Editing a nanobody against SepF

The target is SepF, a bacterial cell division protein, here from Mycoplasmatota.

Target sequence: MFGKKRKETKPKTLLTSFDLMQTKTVLSSDELLDLCDVILGGRALLANFERIPVAEANRMLAFLSGAVYALNGQVHQTGPHTFLFAGEKEYLDGTLKQYIEDVK

Starting nanobody (VHH): QVQLVESGGGLVQVGGSLRLSCVVSGSTSRFDVIGWYRQAPGKRREMVADIGAFGLTDYAGSVKGRFTISRDNAKKTSYLQMNNVKPEDTGVYYCRLEGSDDYWGQGTQVTVSS

The site on SepF is a helix running from Val54 to Tyr69, together with nearby strand residues, including Val75 and Phe83. Numbering is sequential along each chain and follows no antibody scheme. Edited residues always belong to the binder, and the reference is the best design so far. All structures and binding changes come from a computer model's assessment of each mutant, not from measurement.

1. Might a mutant with proline in place of both Arg30 and Phe31 be expected to bind more poorly? In CDR1, Arg30 grazes target Tyr69, while Phe31 lies against Ala62, Ser65, Gly66 and Tyr69. Result: Yes, far poorer binding is expected. The model cannot place the mutant reliably. Losing the ring or constraining the loop could each be responsible.

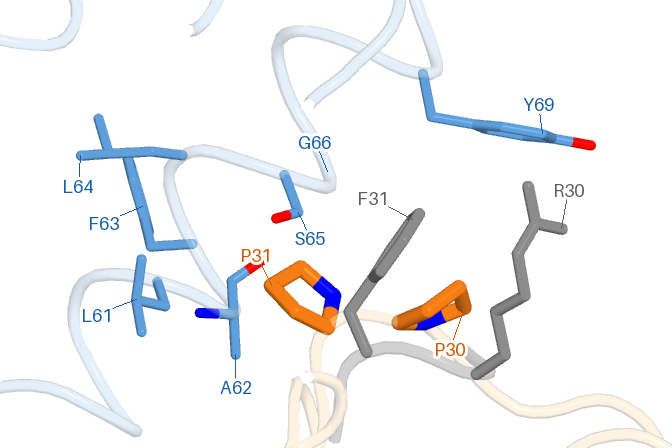
Proline in place of Arg30 and Phe31, overlaid on the reference pose near target Ala62, Gly66 and Tyr69, with old side chains gray, new ones orange and target residues blue. Throughout, dashed lines are the polar contacts of just the one model drawn; a bond that most other predictions lack is treated as absent in the text.

2. Should tyrosine in place of Phe31 and Leu56, methionine in place of Phe54 and lysine in place of Glu98 be avoided as a set? Phe31 covers the target helix. In CDR2, Phe54 meets target Leu61, Val75 and Phe83, while Leu56 touches Phe83 and makes a backbone hydrogen bond to Asn58. Glu98, in CDR3, forms a salt bridge with target Arg59. Result: Yes, predicted binding drops sharply. No dependable complex emerges. Lysine may repel Arg59, but the four edits cannot be separated.

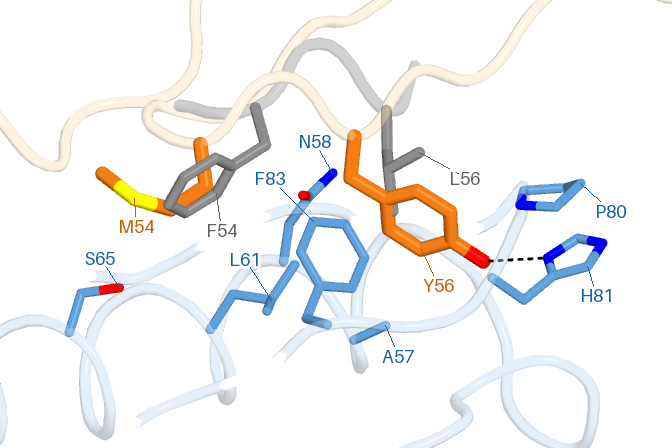
Tyrosine in place of Leu56 and methionine in place of Phe54, near target Asn58, Leu61 and Phe83.

3. How does valine in place of Thr28 look for binding? This CDR1 residue has no lasting contact with the target. Result: Poor; modelled binding deteriorates. Valine makes no lasting contact either, so the contacts do not explain the loss.

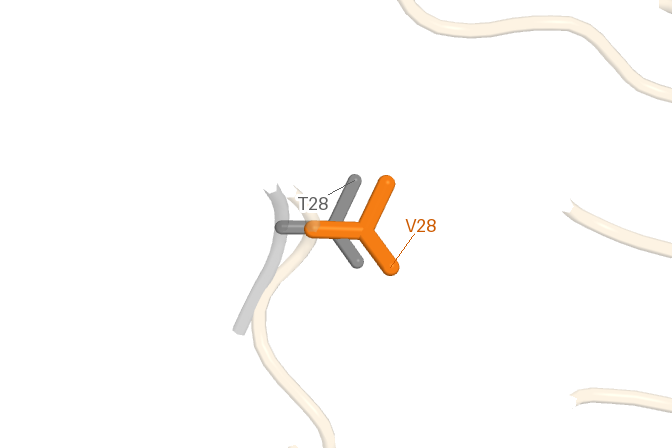
Valine in place of Thr28, with no target residue close enough to draw.

4. Should I prioritize glycine in place of Asp101 when choosing binders to make? Asp101, in CDR3, does not consistently touch the target. Result: Yes; predicted binding rises, and this mutant becomes the reference. Glycine also stays out of contact, but binder Val33 now rests against target Arg59, and binder Asp50 forms a salt bridge with it. Added flexibility or the loss of a charge may let the interface settle differently.

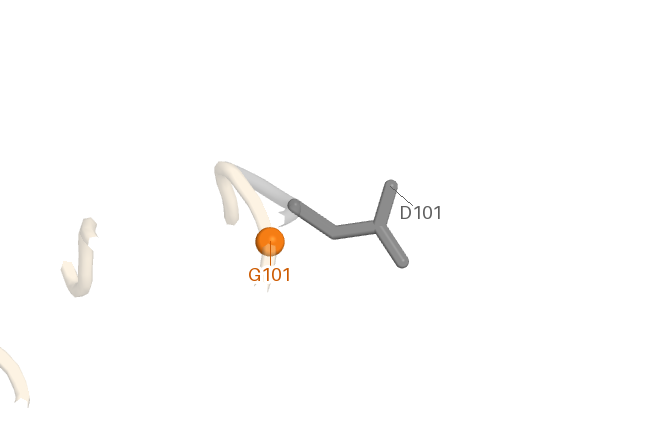
Glycine in place of Asp101, with no target residue within drawing range.

5. What is the binding verdict on tryptophan in place of Gly52? This CDR2 glycine lightly brushes target Asn58. Result: Unfavorable, with much weaker binding predicted. The model finds no convincing way to dock the mutant, probably because the bulky ring has no room beside the helix.

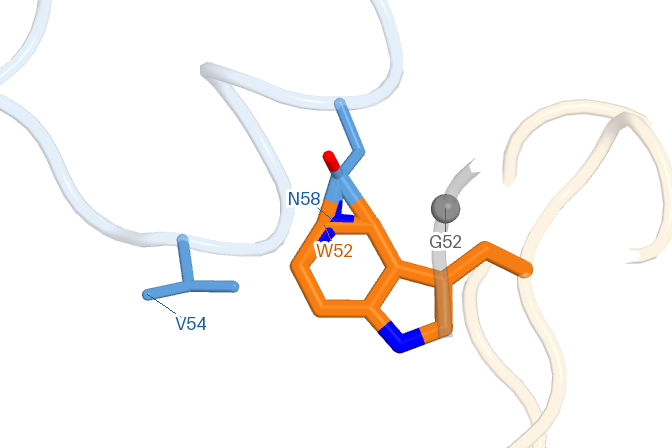
Tryptophan in place of Gly52, near target Val54 and Asn58.

6. Might tyrosine in place of Phe54, with threonine in place of Asp58, be expected to weaken binding? Phe54 sits on target Leu61, Val75 and Phe83, and Asp58, also in CDR2, leans on target Val54. Result: No; binding is expected to improve, and both edits enter the reference. Tyr54 keeps the hydrophobic contacts and adds a hydrogen bond to target Ser65, while Thr58 hydrogen-bonds to the backbone of target Ala55. Either bond may help, although binder Glu98 loses its close packing against Arg59.

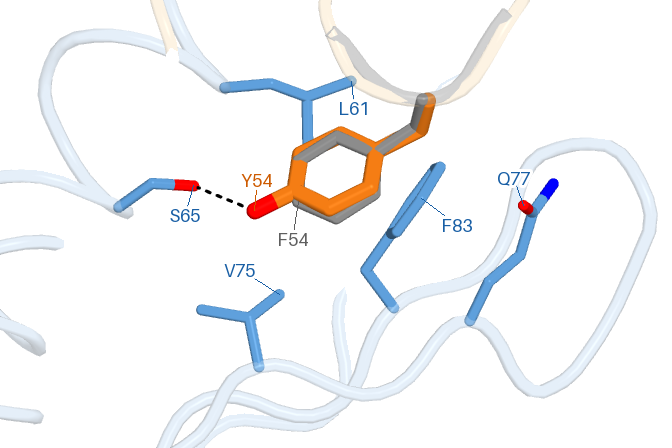
Tyrosine in place of Phe54, among target Leu61, Ser65, Val75 and Phe83.

7. Should a mutant be avoided if it has lysine in place of Arg30, proline in place of Val33, glutamate in place of Asp50 and serine in place of Glu98? Arg30 skims target Tyr69, and Val33 (CDR1) contacts Asn58 and Arg59. Asp50 (CDR2) and Glu98 both form salt bridges with target Arg59. Result: No, the set boosts computed binding, and all four edits carry forward. Lys30 still skims Tyr69, Pro33 rests on Asn58, Glu50 keeps the salt bridge, and Ser98 only grazes Arg59. The longer acid at 50 or a stiffer CDR1 may help, but no edit is isolated.

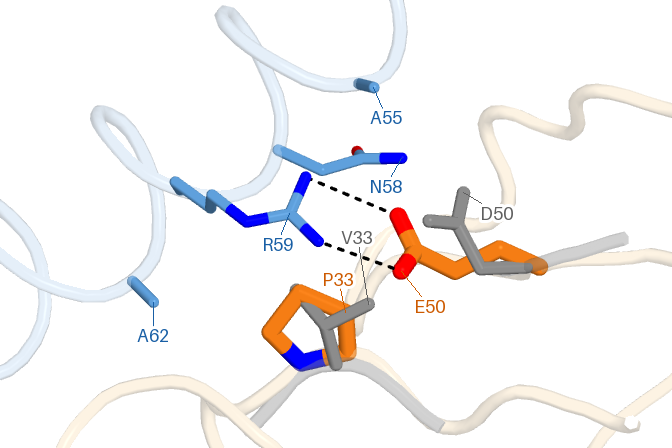
Proline in place of Val33 and glutamate in place of Asp50, near target Asn58 and Arg59.

8. How does leucine in place of Ser98 look for binding? The serine makes only marginal contact with target Arg59. Result: Unremarkable; predicted binding is about the same, and the reference keeps serine. Leucine's contact is just as marginal, so its extra hydrophobic surface apparently goes unused.

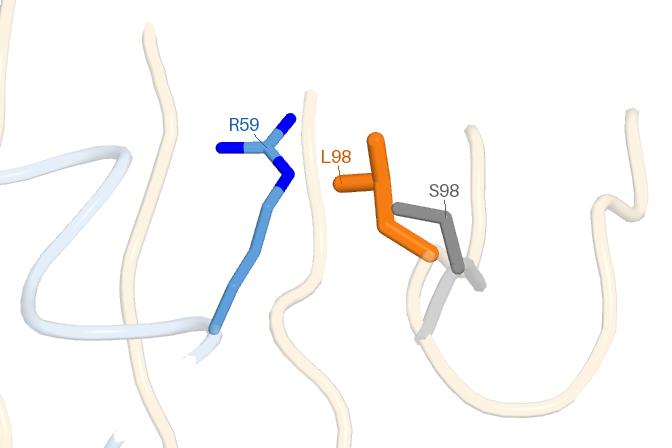
Leucine in place of Ser98, beside target Arg59.

9. Should I prioritize threonine in place of Asp32 together with leucine in place of Pro33? In CDR1, Asp32 just reaches target Ala62, and Pro33 rests on Asn58. Result: No; predicted binding falls steeply. Leu33 touches both Asn58 and Arg59, but Thr32 has no stable contact, and binder Phe31 loses its hold on Ala62. Either edit may shift the loop and unseat that ring.

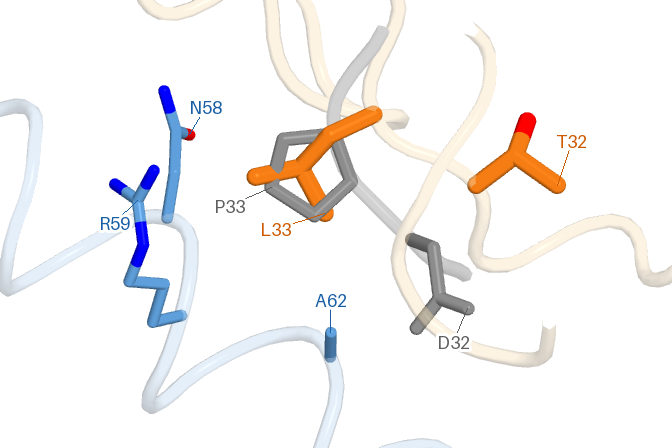
Leucine in place of Pro33 and threonine in place of Asp32, near target Asn58, Arg59 and Ala62.

10. What is the verdict on restoring aspartate in place of Glu50 and Thr58, phenylalanine in place of Tyr54 and glutamate in place of Ser98? In the reference, Glu50 pairs with target Arg59, and Tyr54 bonds to Ser65 from its hydrophobic patch. Thr58 now only brushes target Val54, as Ser98 does Arg59. Result: Unfavorable; weaker binding is predicted. Phe54 keeps the patch and Asp58 leans on Val54, but the Ser65 bond is gone, and neither Asp50 nor Glu98 pairs with Arg59. These polar losses plausibly explain the decline.

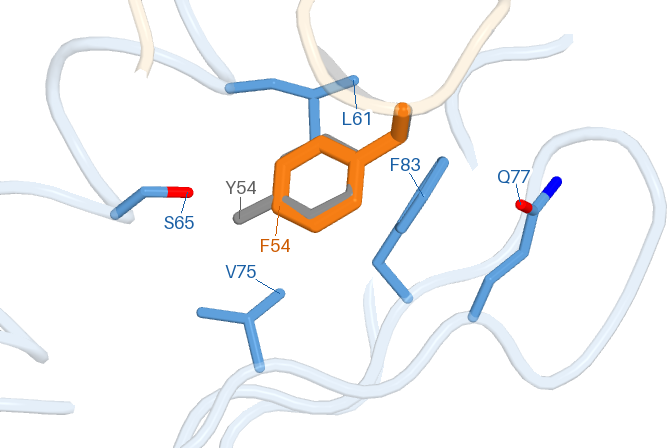
Phenylalanine in place of Tyr54, among target Leu61, Ser65, Val75 and Phe83.

11. Might the mutant with leucine in place of Gly52 be expected to bind more poorly? The glycine makes only glancing contact with target Asn58. Result: Yes, much poorer binding is expected. No trustworthy arrangement is found, as with tryptophan. The position seems to need glycine's small size or its backbone freedom.

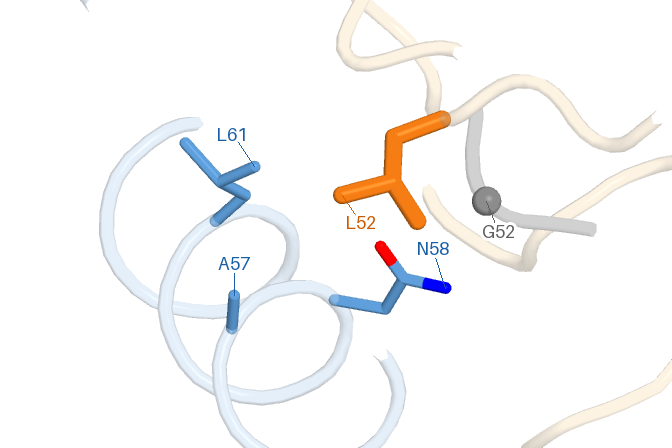
Leucine in place of Gly52, near target Ala57, Asn58 and Leu61.

12. Should leucine in place of Asp32, with threonine in place of Leu56, be avoided? Asp32 grazes target Ala62, while Leu56 touches Phe83 and makes a backbone hydrogen bond to Asn58. Result: Yes, computed binding drops greatly. The binder's placement becomes uncertain. Shorter, more polar threonine may cover Phe83 poorly, though losing Asp32 could also disturb CDR1.

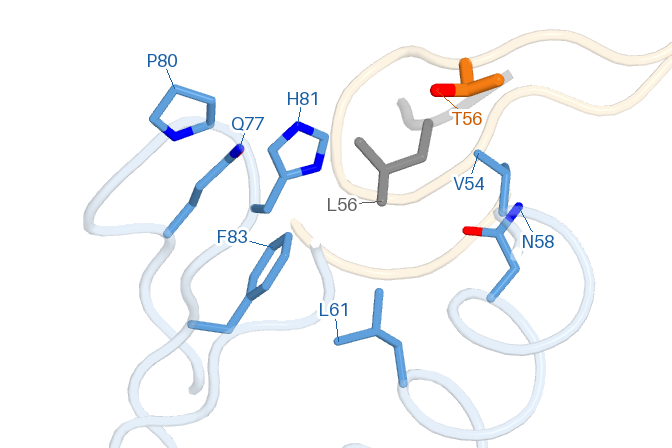
Threonine in place of Leu56, near target Asn58, Leu61 and Phe83.

13. How does methionine in place of Phe31 look for binding? The ring spans target Ala62, Ser65, Gly66 and Tyr69. Result: Very poor; modelled binding deteriorates sharply. Methionine keeps Ala62 and Ser65 but loses Gly66 and Tyr69. Small residues leave a shallow surface on a helix, which a flat ring probably covers better than a flexible chain.

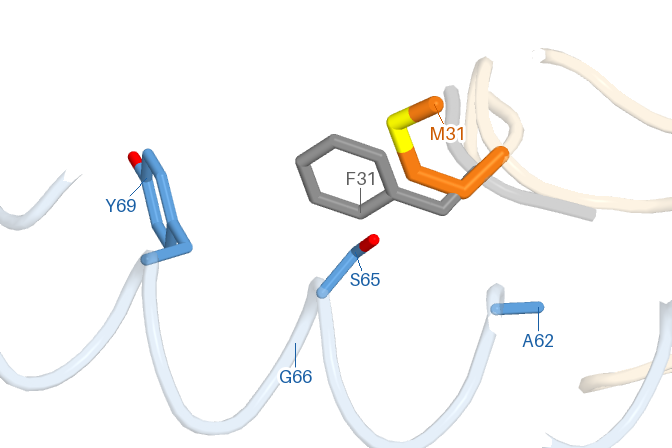
Methionine in place of Phe31, with target Ala62, Ser65, Gly66 and Tyr69.

14. Should I prioritize arginine in place of Pro33 plus tyrosine in place of Thr58? Pro33 sits against target Asn58, and Thr58 skims target Val54. Result: No; expected binding falls a long way. The model settles on no clear binding mode. Both edits add bulk, and arginine would bring positive charge near target Arg59, so crowding and repulsion are both possible.

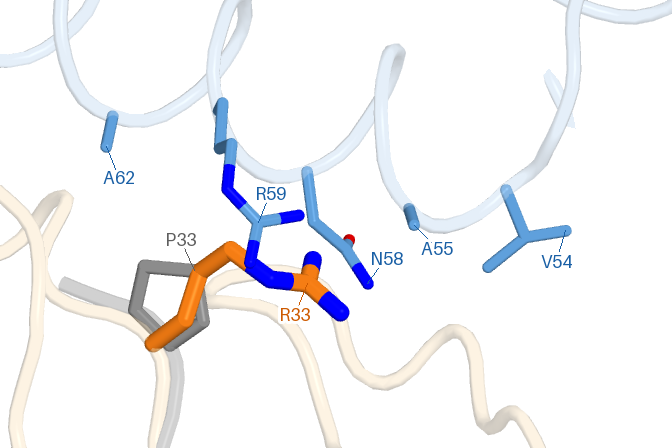
Arginine in place of Pro33, overlaid on the reference pose near target Asn58, Arg59 and Ala62.

15. What is the verdict on just aspartate in place of Glu50 and phenylalanine in place of Tyr54? Glu50 bridges to target Arg59, and Tyr54 supplements its hydrophobic contacts with a hydrogen bond to Ser65. Result: Unfavorable, with weaker computed binding. Both polar links vanish, and Asp50 merely brushes target Ala55 and Asn58. Aspartate does reach Arg59 in mutant 4, so its shorter length may matter only in some surroundings. Each edit's share of the loss is unknown.

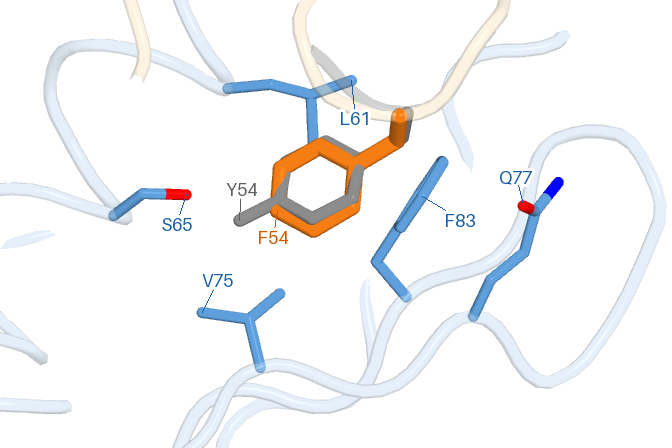
Phenylalanine in place of Tyr54, beside target Leu61, Ser65, Val75 and Phe83.

16. Might valine in place of Phe31 be expected to weaken binding? Phe31 lies along the target helix from Ala62 to Tyr69. Result: Yes, a large loss is expected. Like methionine, valine touches only Ala62 and Ser65, which suggests that hydrophobicity without the ring's breadth is insufficient.

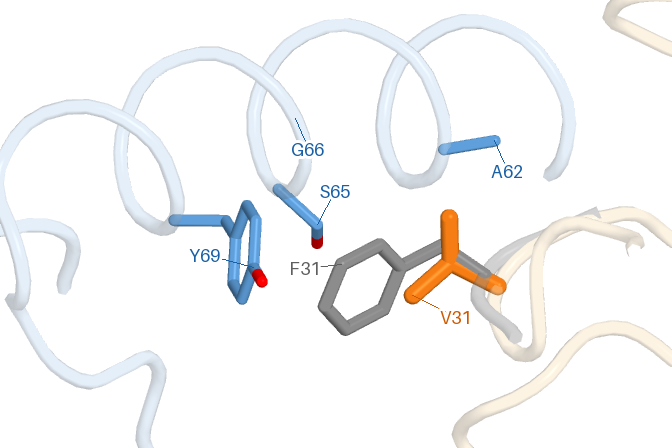
Valine in place of Phe31, with target Ala62, Ser65, Gly66 and Tyr69.

17. Should serine in place of Phe31, threonine in place of Pro33, arginine in place of Tyr54 and methionine in place of Thr57 be avoided together? Phe31 and Pro33 rest on the target helix, Tyr54 covers the patch around Val75, and Thr57 (CDR2) grazes target Val54. Result: Yes, predicted binding plunges. No reliable complex is modelled. Replacing both rings with polar side chains is a likely cause, though the other edits may contribute.

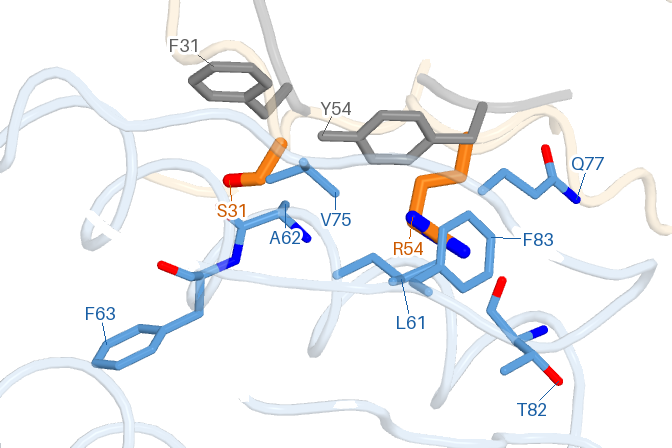
Arginine in place of Tyr54 and serine in place of Phe31, overlaid on the reference pose near target Leu61, Ala62, Val75 and Phe83.

18. How does leucine in place of Pro33, with glutamine in place of Thr58, look for binding? Pro33 contacts target Asn58, and Thr58 just reaches target Val54. Result: Very poor; computed binding deteriorates greatly. Leu33 keeps the Asn58 contact, and Gln58 presses on target Ala55 and hydrogen-bonds to its backbone, but binder Glu50 loses its salt bridge to Arg59. Mutant 9 shares the leucine, which makes it a suspect, though it is never tested alone.

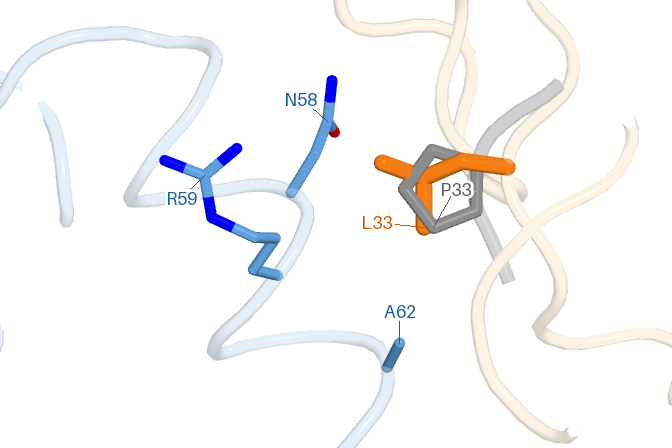
Leucine in place of Pro33, near target Asn58, Arg59 and Ala62.

The best design overall is mutant 7, which is predicted to bind far better than the start and has a confidently modelled interface. Its accumulated edits give Lys30, Pro33, Glu50, Tyr54, Thr58, Ser98 and Gly101.

Final sequence: QVQLVESGGGLVQVGGSLRLSCVVSGSTSKFDPIGWYRQAPGKRREMVAEIGAYGLTTYAGSVKGRFTISRDNAKKTSYLQMNNVKPEDTGVYYCRLSGSGDYWGQGTQVTVSS

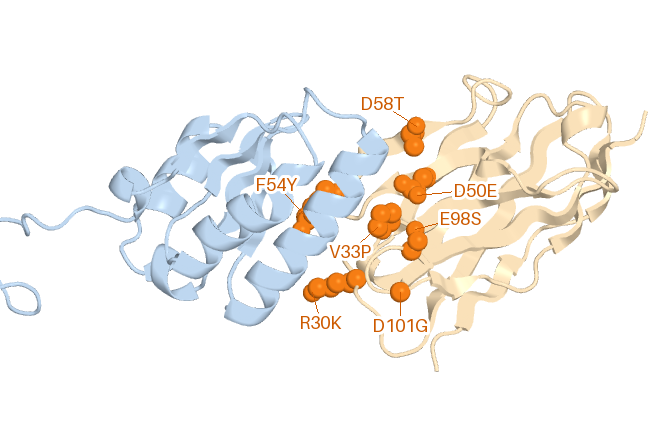
The whole final complex, with the target pale blue, the binder pale orange and side chains that differ from the start as orange spheres.

Against this SepF site, the predictions favor two aromatic anchors on the binder. Phe31 covers target Ala62, Ser65, Gly66 and Tyr69, while Tyr54 sits on Leu61, Val75 and Phe83 and hydrogen-bonds to Ser65. They also favor a compact Pro33 against target Asn58, an acidic Glu50 paired with Arg59, and a hydrophobic Leu56 on Phe83, with its backbone bond to Asn58. The evidence for binder positions 33, 50, 54 and 56 comes only from combined edits. Glycine at 101 seems to help indirectly, and position 98 accepts serine or leucine about equally.

The predictions most clearly disfavor bulk at binder Gly52 and an aliphatic side chain in place of Phe31. They also count against valine at 28 and against combinations that replace Asp32, put a large residue at 33 or break the salt bridge to target Arg59.